# Nanobody mutations against the hydrogenase expression/formation protein HupG

Target, HupG from Alphaproteobacteria: MPSALVRALNERAHLPVVDETNIDAFLAPAAGEPDNAVLFFTGDPAQRPEADDVAVVLPELMQVFRGRLRGAVVRRATEDKLKARFNVVVMPSLVVTRRDQPVGVLGKIRDWSEYVEKISAWLSPDVPVMVSSGGPKVEITHAGKEIAR

Starting nanobody (the binder), numbered sequentially along its chain: QVQLVETGGGLVQAGGSLRLSCAASGRTISDLRVAWFRQAPGTEREFVALIYPLGFTRYADSVKGRFVISRDNDKNMAYLQMNSLKSEDTAIYYCGAGTSLRHLLNVGPEAFDYWGQGTQVTVSS

Predicted complex (target, then binder):
């Protein structure tokens, strides 16, 4: 069931809503689209005030990184199915990807400068794509690649 | 610089409605956060409502469900529709605008750079 927060981001900020059925298509850039994307995992309603803060921040980040970053909101009902694949431990979170590989995660609400600094670093063309070798093994749901930090 | 002018205040009976307007000049407000604050005699300015450039809103608990903030970027205007007014809503209402992304989530008066002169709202019982 889409929340008012998800609807506002989709309808007002024009961010697509993704779930397990379309996320791979979203993450694969079309010709002329950037390789990097950000995925917003909103979390459950009990965490709504912090999720609302991230929802305010995300459209401003899309403006700062226009032309370098595509954004989407993960459908609330499917977040649990996708969280392990993208190394999401806490919600709300923003996950930055290069194509279908996570390169970094920002959990909870952060200061504006931290969002800009971390995301800028993760978008650098010199940053290696994520390697699978350093993280704890928690579920078989890792999608054939390990996520390292 | 942006200049802000509030209009629409006045005397209204409890249970009634008023619509406040905030007219901006000098620059567009399309990329600014716009907020309404109010101040009763002997008190500090109190946050009432905030609208972000893309239309997300926040409200003080005391006005939630009764007041609606809106903006019209093409007209360089913001509005506060006040319904079900109570005597405790009596105050001078100020329009404020802010630019700093470091204050994006801050609803204190320090987060806003530009202020109007205010418009009086008086709710009689």
């Amino acid at each position: 069931m889409p929340s008012a927060l998800v609807r506002a981001l989709n309808e007002r900020a024009h961010l697509p809503v993704v779930d397990e059925t379309n996320i791979d298509a979203f993450l694969a850039p079309a010709a002329g689209e950037p390789d990097n994307a950000v995925l917003f995992f909103t979390g459950d309603p009990a965490q709504r005030p912090e999720a609302d803060d991230v929802a305010v921040v995300l459209p401003e980040l899309m403006q700062v990184f226009r032309g370098r970053l595509r954004g989407a909101v993960v459908r609330r009902a499917t977040e649990d199915k996708l969280k392990a694949r993208f190394n999401v431990v806490v919600m709300p979170s923003l996950v930055v990807t290069r194509r279908d590989q996570p390169v970094g995660v920002l959990g909870k609400i952060r200061d504006w400068s931290e969002y800009v600094e971390k995301i800028s670093a993760w978008l650098s063309p010199d940053v290696p794509v994520m390697v699978s070798s350093g993280g704890p093994k928690v579920e078989i749901t890792h999608a054939g690649k390990e996520i390292a930090r | 610089q942006v200049q802000l002018v509030e209009t629409g205040g006045g005397l209204v009976q409890a249970g009634g409605s008023l619509r406040l307007s905030c007219a901006a000049s000098g620059r567009t407000i399309s990329d600014l956060r716009v907020a309404w604050f109010r101040q009763a005699p002997g008190t500090e300015r109190e946050f009432v409502a905030l609208i972000y450039p893309l239309g997300f809103t926040r409200y003080a608990d005391s006005v939630k469900g009764r007041f609606v903030i809106s903006r019209d970027n093409d007209k360089n205007m913001a509005y506060l529709q006040m319904n079900s007014l109570k005597s405790e809503d009596t105050a001078i209402y100020y329009c404020g605008a802010g630019t700093s992304l470091r204050h994006l989530l801050n609803v204190g008066p320090e987060a806003f750079d530009y202020w109007g002169q205010g418009t009086q709202v008086t709710v009689s019982s």

All structures and effects on binding described here came from computation, with outcomes judged by an interface score and never measured in an experiment.

Round 1. With the starting design as the baseline, binder threonine 99 in CDR3 was mutated to glutamate. The threonine had no consistent contact with HupG. The variant was predicted to bind far more weakly and could not be placed reliably on the target. No lost contact explained this, although the new charge may have disturbed the loop.

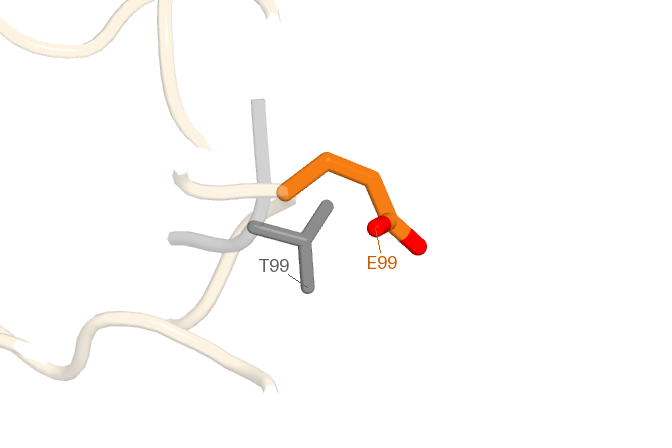
Binder threonine 99 to glutamate, with no target residue near enough to draw; close-ups show the old side chain in gray, the new one in orange and target residues in blue. These views use one predicted model apiece and draw its polar contacts as dashes; the text counts only contacts that most of the models share.

Round 2. Binder leucine 105, a CDR3 residue lying against target Asp53, Val56, Val57 and Ile109, was changed to isoleucine. The modelled interaction got much weaker, and no dependable complex emerged. Isoleucine is as hydrophobic as leucine but branches closer to the backbone, a shape that may have fitted poorly in this version of the loop.

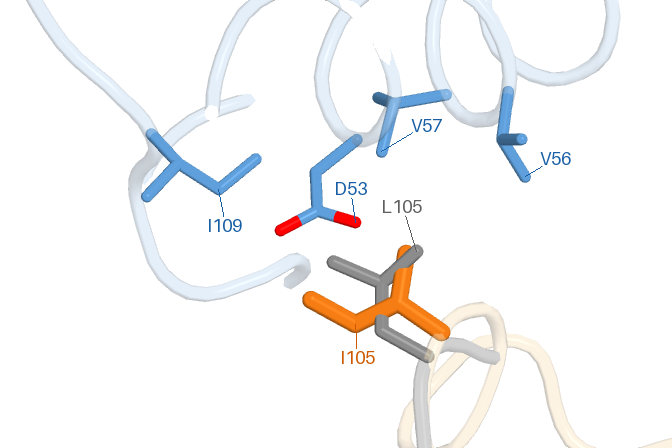
Binder leucine 105 to isoleucine, with target Asp53, Val56, Val57 and Ile109.

Round 3. In CDR2, binder phenylalanine 56 was mutated to methionine. Its ring had rested on target Ala8, Leu9 and Pro59. The mutation was predicted to diminish binding sharply, leaving the binder's position uncertain. A flexible chain probably covered this nonpolar patch less well than a broad, rigid ring.

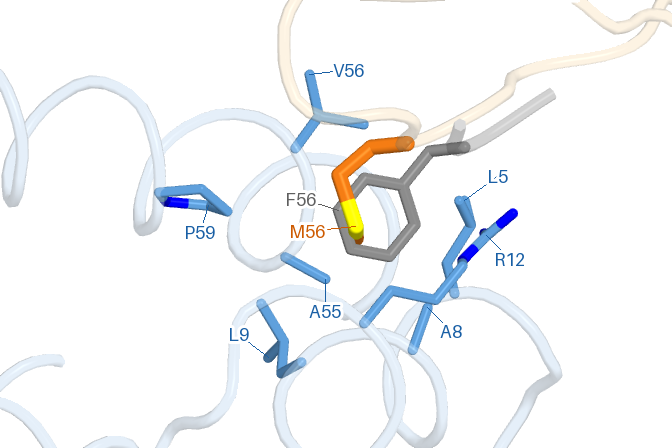
Binder phenylalanine 56 to methionine, with target residues including Ala8, Leu9, Val56 and Pro59.

Round 4. Binder proline 53 in CDR2, which only grazed target Glu60, was changed to threonine. The variant was superior by the score and became the baseline. Thr53 also made only marginal contact with Glu60, so the contacts did not account for the gain. Removing the proline ring may have let the loop settle more favorably.

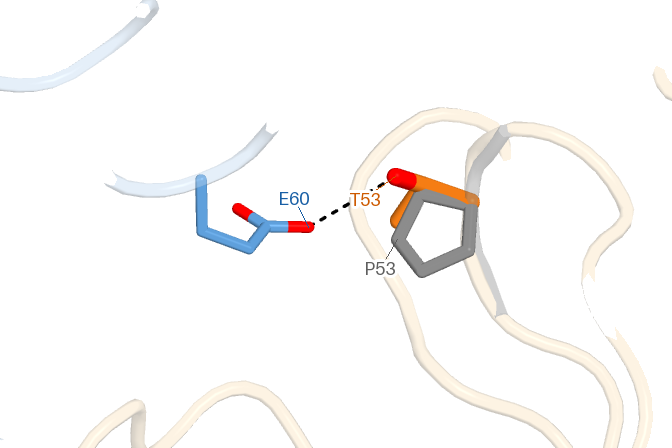
Binder proline 53 to threonine, with target Glu60.

Round 5. Three CDR2 mutations were combined: tyrosine 52 to asparagine, phenylalanine 56 to leucine and threonine 57 to asparagine. In the baseline, binder Tyr52 lay against target Val56, binder Phe56 met target Ala8, Leu9 and Val56, and binder Thr57 had no lasting contact. This variant was far inferior by the score and had no trustworthy binding geometry. Losing both aromatic rings plausibly uncovered the nonpolar surface, though the individual effects could not be separated.

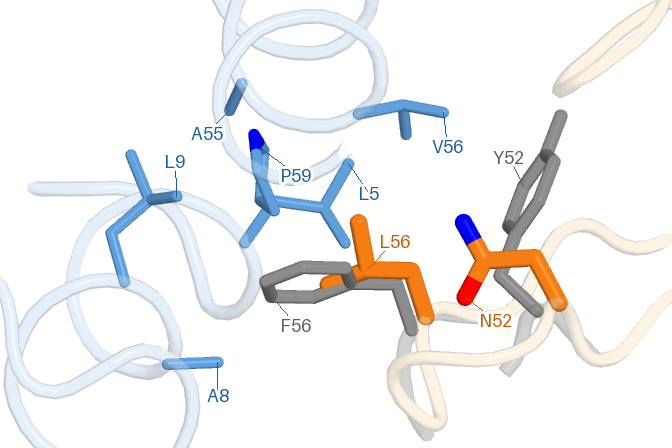
Binder phenylalanine 56 to leucine and tyrosine 52 to asparagine, overlaid on the baseline pose, with target residues including Ala8, Leu9 and Val56.

Round 6. The binder received glycine 55 to tyrosine, phenylalanine 56 to tyrosine and leucine 105 to phenylalanine. Gly55 had formed a backbone hydrogen bond to target Arg12. Phe56 had covered target Ala8, Leu9 and Val56, and Leu105 had met target Asp53, Val56, Val57 and Ile109. Much weaker binding was predicted, with no credible placement. Every mutation added bulk, so crowding at any of these sites could have been responsible.

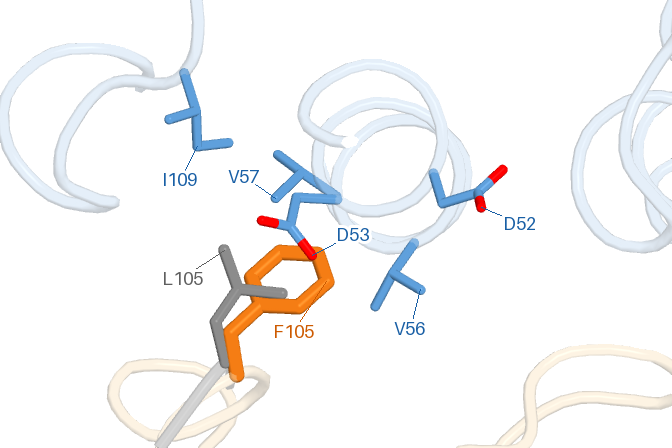
Binder leucine 105 to phenylalanine, overlaid on the baseline pose, with target residues including Asp53, Val56, Val57 and Ile109.

Round 7. Binder tyrosine 52 was changed to leucine, threonine 53 to isoleucine and leucine 101, in CDR3, to phenylalanine. Tyr52 had contacted target Val56, Thr53 had brushed target Glu60, and Leu101 had rested against target Glu60 and Trp112. Together the mutations were predicted to diminish binding greatly, and the complex was poorly defined. Larger nonpolar groups beside the Glu60 carboxylate may have been unfavorable, as may the loss of the tyrosine ring.

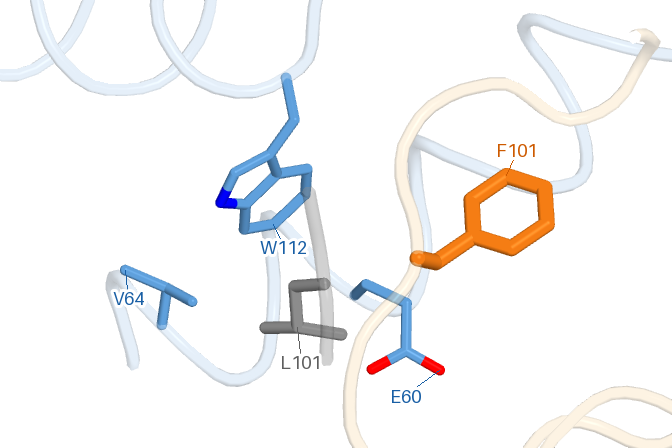
Binder leucine 101 to phenylalanine, overlaid on the baseline pose, with target Glu60, Val64 and Trp112.

Round 8. Binder glycine 55 and phenylalanine 56 were both mutated to leucine, and leucine 105 to arginine. These positions had supplied, respectively, the hydrogen bond to target Arg12, the ring over target Ala8, Leu9 and Val56, and the contact with target Asp53, Val56, Val57 and Ile109. The modelled interaction became far weaker, and no reliable arrangement was found. Arginine might have paired with Asp53, but it also brought charge to a largely hydrophobic site. The CDR2 mutations were equally possible causes.

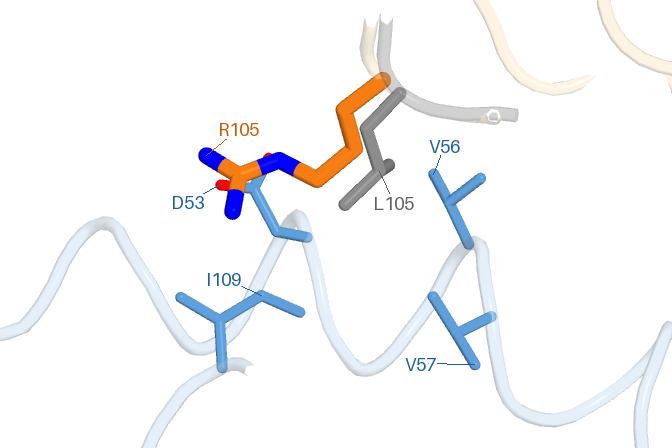
Binder leucine 105 to arginine, overlaid on the baseline pose, with target Asp53, Val56, Val57 and Ile109.

Round 9. In CDR3, arginine 102 and leucine 104 were each changed to phenylalanine, and leucine 105 to isoleucine. Binder Arg102 had only skimmed target Trp112, whereas Leu104 sat against target Val56, Val57, Glu60 and Trp112, and Leu105 against target Asp53, Val56, Val57 and Ile109. By the score, the variant was greatly inferior, and its position was unresolved. The rings may have been too bulky, but Ile105 alone had sufficed for a large loss in round 2.

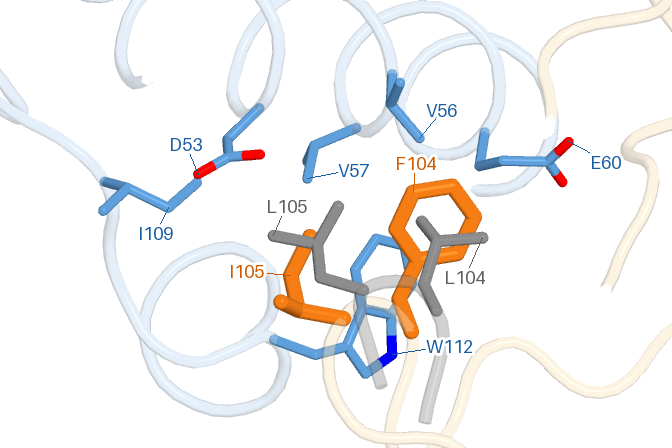
Binder leucine 104 to phenylalanine and leucine 105 to isoleucine, with target Asp53, Val56, Val57, Glu60, Ile109 and Trp112.

Round 10. Binder threonine 57, a CDR2 residue without persistent target contact, was mutated to serine. The variant was predicted to bind more weakly. Ser57 likewise stayed clear of HupG, but other contacts shifted. Binder Leu54 gained contact with target Arg12, and binder Phe56 reached target Ala55 while leaving Leu9. Binder Gly55 lost its hydrogen bond to Arg12, and binder Leu105 lost target Val56. The threonine methyl group may therefore have helped hold CDR2 in position.

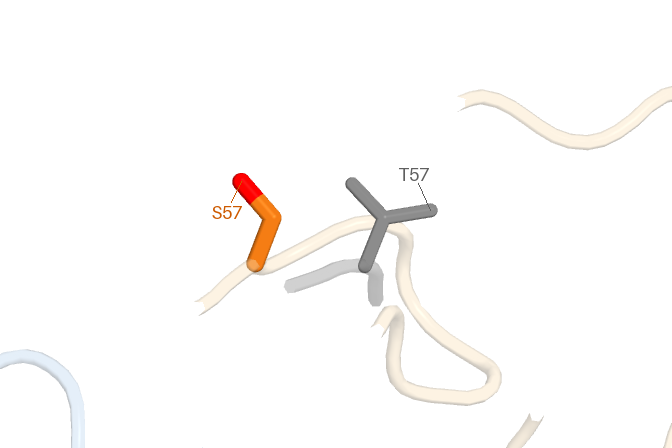
Binder threonine 57 to serine, with no target residue near enough to draw.

Round 11. Binder phenylalanine 56, in contact with target Ala8, Leu9 and Val56, was changed to valine. A large drop in binding was predicted. The valine only grazed target Ala55 and Val56 and no longer reached Ala8 or Leu9. Taken with the methionine result, this suggested that hydrophobicity alone was insufficient and that the ring's size and shape mattered.

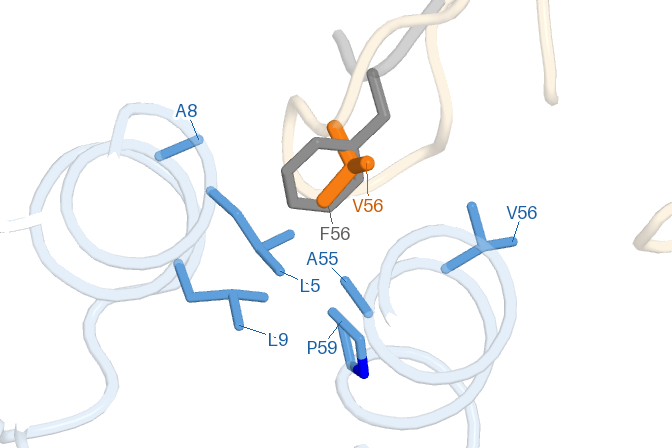
Binder phenylalanine 56 to valine, with target residues including Ala8, Leu9, Ala55 and Val56.

Round 12. Binder leucine 105 was mutated to alanine, shortening the side chain that met target Asp53, Val56, Val57 and Ile109. The modelled interaction weakened greatly, and the binder had no well-defined position. A lone methyl group probably left this hydrophobic site unfilled.

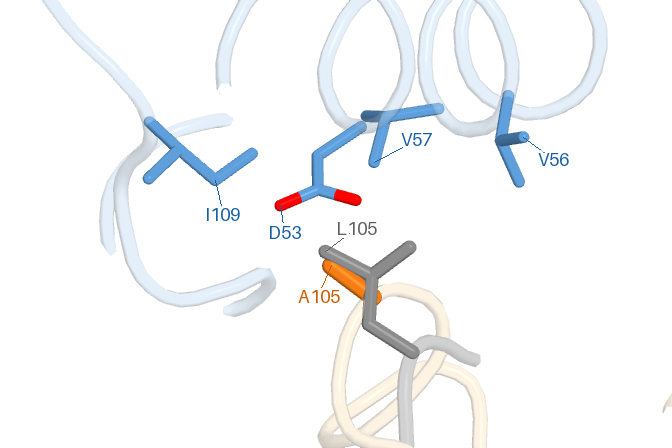
Binder leucine 105 to alanine, with target Asp53, Val56, Val57 and Ile109.

Round 13. Binder leucine 104, seated among target Val56, Val57, Glu60 and Trp112, was changed to lysine. This variant was predicted to bind much more weakly and yielded no convincing complex. Although Glu60 offered an opposite charge, the cost of burying an amine beside valines and tryptophan probably outweighed any pairing.

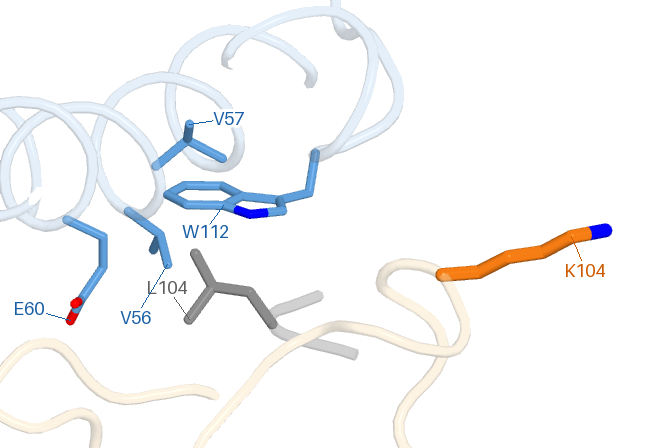
Binder leucine 104 to lysine, overlaid on the baseline pose, with target Val56, Val57, Glu60 and Trp112.

Round 14. Binder leucine 101, which lay against target Glu60 and Trp112, was mutated to arginine. The mutation was predicted to boost binding greatly and was carried into the baseline alongside Thr53. Arg101 formed a salt bridge with target Glu60, donated a hydrogen bond to Gln63 and rested against Val64 and Trp112. Arginine probably suited this mixed surface because its long chain preserved nonpolar contact while its charged tip engaged polar groups that leucine could not.

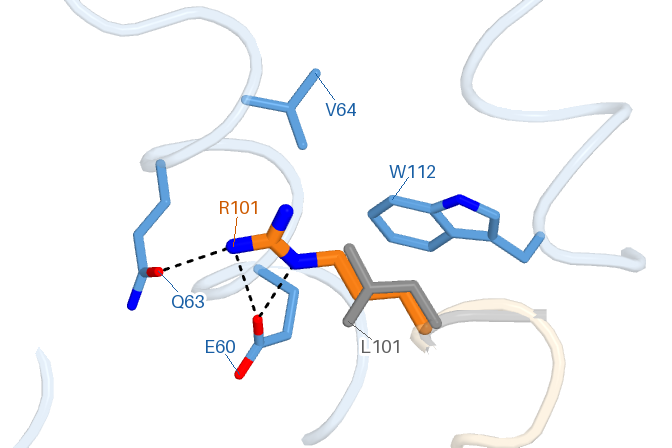
Binder leucine 101 to arginine, with target Glu60, Gln63, Val64 and Trp112.

Round 15. Three CDR3 mutations were made together: threonine 99 to glutamate, leucine 105 to isoleucine and valine 107 to leucine. Of the old residues, only Leu105 consistently touched the target, at Asp53, Val56, Val57 and Ile109. The variant was predicted to bind more tightly, and all three mutations entered the baseline. Binder Ile105 kept only Asp53 and Ile109, while Glu99 and Leu107 made no regular contact. In CDR2, binder Leu54 exchanged target Ala13 for Gln63, and binder Phe56 gained target Leu5 and Arg12. Hydrogen bonds were lost from binder Gly55 to target Arg12 and from binder Arg58 to the backbone of target Asp52. The binder may have reseated itself, but no single mutation could be credited. Glu99 and Ile105 had each been strongly unfavorable in the starting design, so their effects appeared to depend on context, which now included Thr53, Arg101 and Leu107.

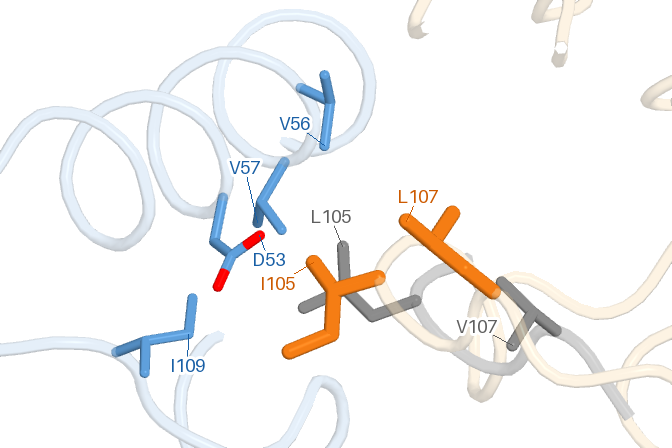
Binder leucine 105 to isoleucine and valine 107 to leucine, with target Asp53, Val56, Val57 and Ile109.

Round 16. Binder glycine 55, by now only lightly touching target Arg12, was changed to arginine. The variant was far inferior by the score and could not be positioned with confidence. The new charge may have repelled Arg12, or the loop may have needed a backbone conformation that favors glycine. The latter would also fit the tyrosine and leucine variants of rounds 6 and 8.

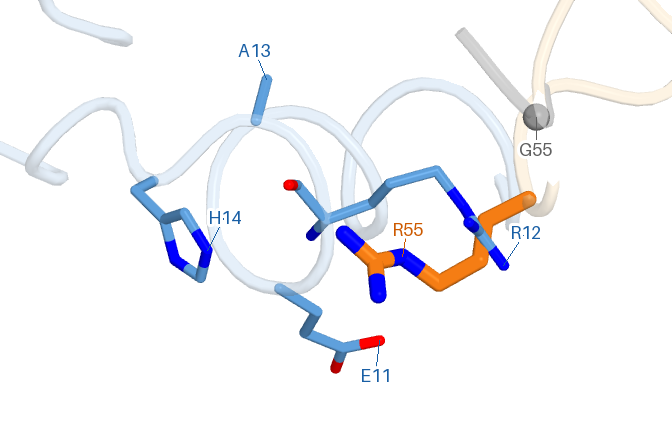
Binder glycine 55 to arginine, overlaid on the baseline pose, with target Glu11, Arg12, Ala13 and His14.

Round 17. The binder received tyrosine 52 to arginine, leucine 54 to alanine and isoleucine 105 to phenylalanine. Tyr52 had contacted target Val56, Leu54 target Pro59 and Gln63, and Ile105 target Asp53 and Ile109. The modelled interaction got much weaker, with no dependable binding mode. Reduced nonpolar coverage in CDR2 and crowding at position 105 were both plausible, but could not be told apart.

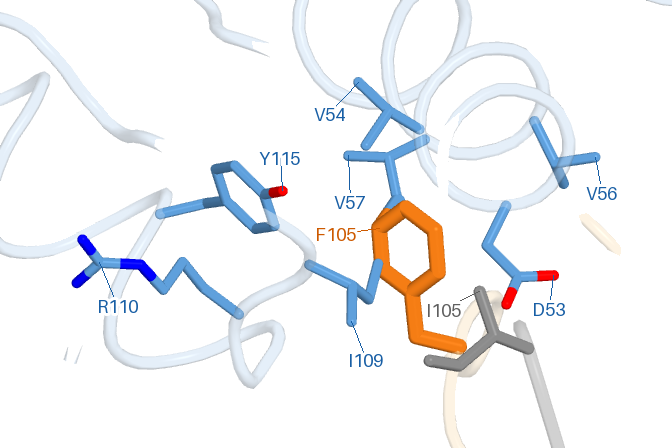
Binder isoleucine 105 to phenylalanine, with target residues including Asp53, Val56, Val57 and Ile109.

The best design was the baseline from round 15, carrying Thr53, Glu99, Arg101, Ile105 and Leu107. It was far superior to the starting design by the score, and its interface was predicted with confidence.

Final nanobody: QVQLVETGGGLVQAGGSLRLSCAASGRTISDLRVAWFRQAPGTEREFVALIYTLGFTRYADSVKGRFVISRDNDKNMAYLQMNSLKSEDTAIYYCGAGESRRHLINLGPEAFDYWGQGTQVTVSS

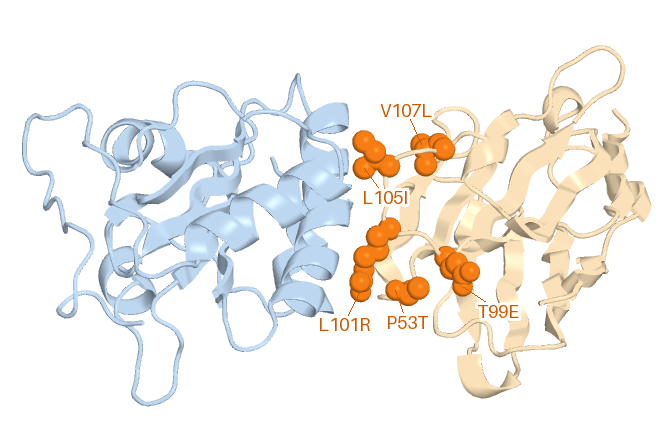
The final complex, with the target in pale blue, the binder in pale orange and side chains that differ from the start as orange spheres.

Overall, the predictions favored a binder that covered HupG's largely nonpolar helical surface and paired with the acidic residues within it. In CDR2, they favored phenylalanine at position 56, whose ring finally spanned target Leu5, Ala8, Leu9, Arg12, Ala13 and Pro59. Binder Tyr52 covered target Val56, and binder Leu54 met target Pro59 and Gln63, although neither was mutated alone. In CDR3, they favored branched aliphatic residues: leucine at 104 against target Val57, Glu60 and Trp112, and leucine or, depending on context, isoleucine at 105 against target Asp53 and Ile109.

The clearest single gain came from arginine at binder position 101, which in the final model formed a salt bridge with target Glu60 and lay against Trp112. Binder Thr53 also hydrogen-bonded to Glu60 in that model, while the unchanged binder Arg58 paired with target Asp53 and touched Leu5. The predictions disfavored methionine or valine at binder position 56, lysine at 104, alanine at 105, arginine in place of Gly55 and serine in place of Thr57. Aromatic replacements in CDR3 appeared only in unfavorable combinations, so the case against them was less direct.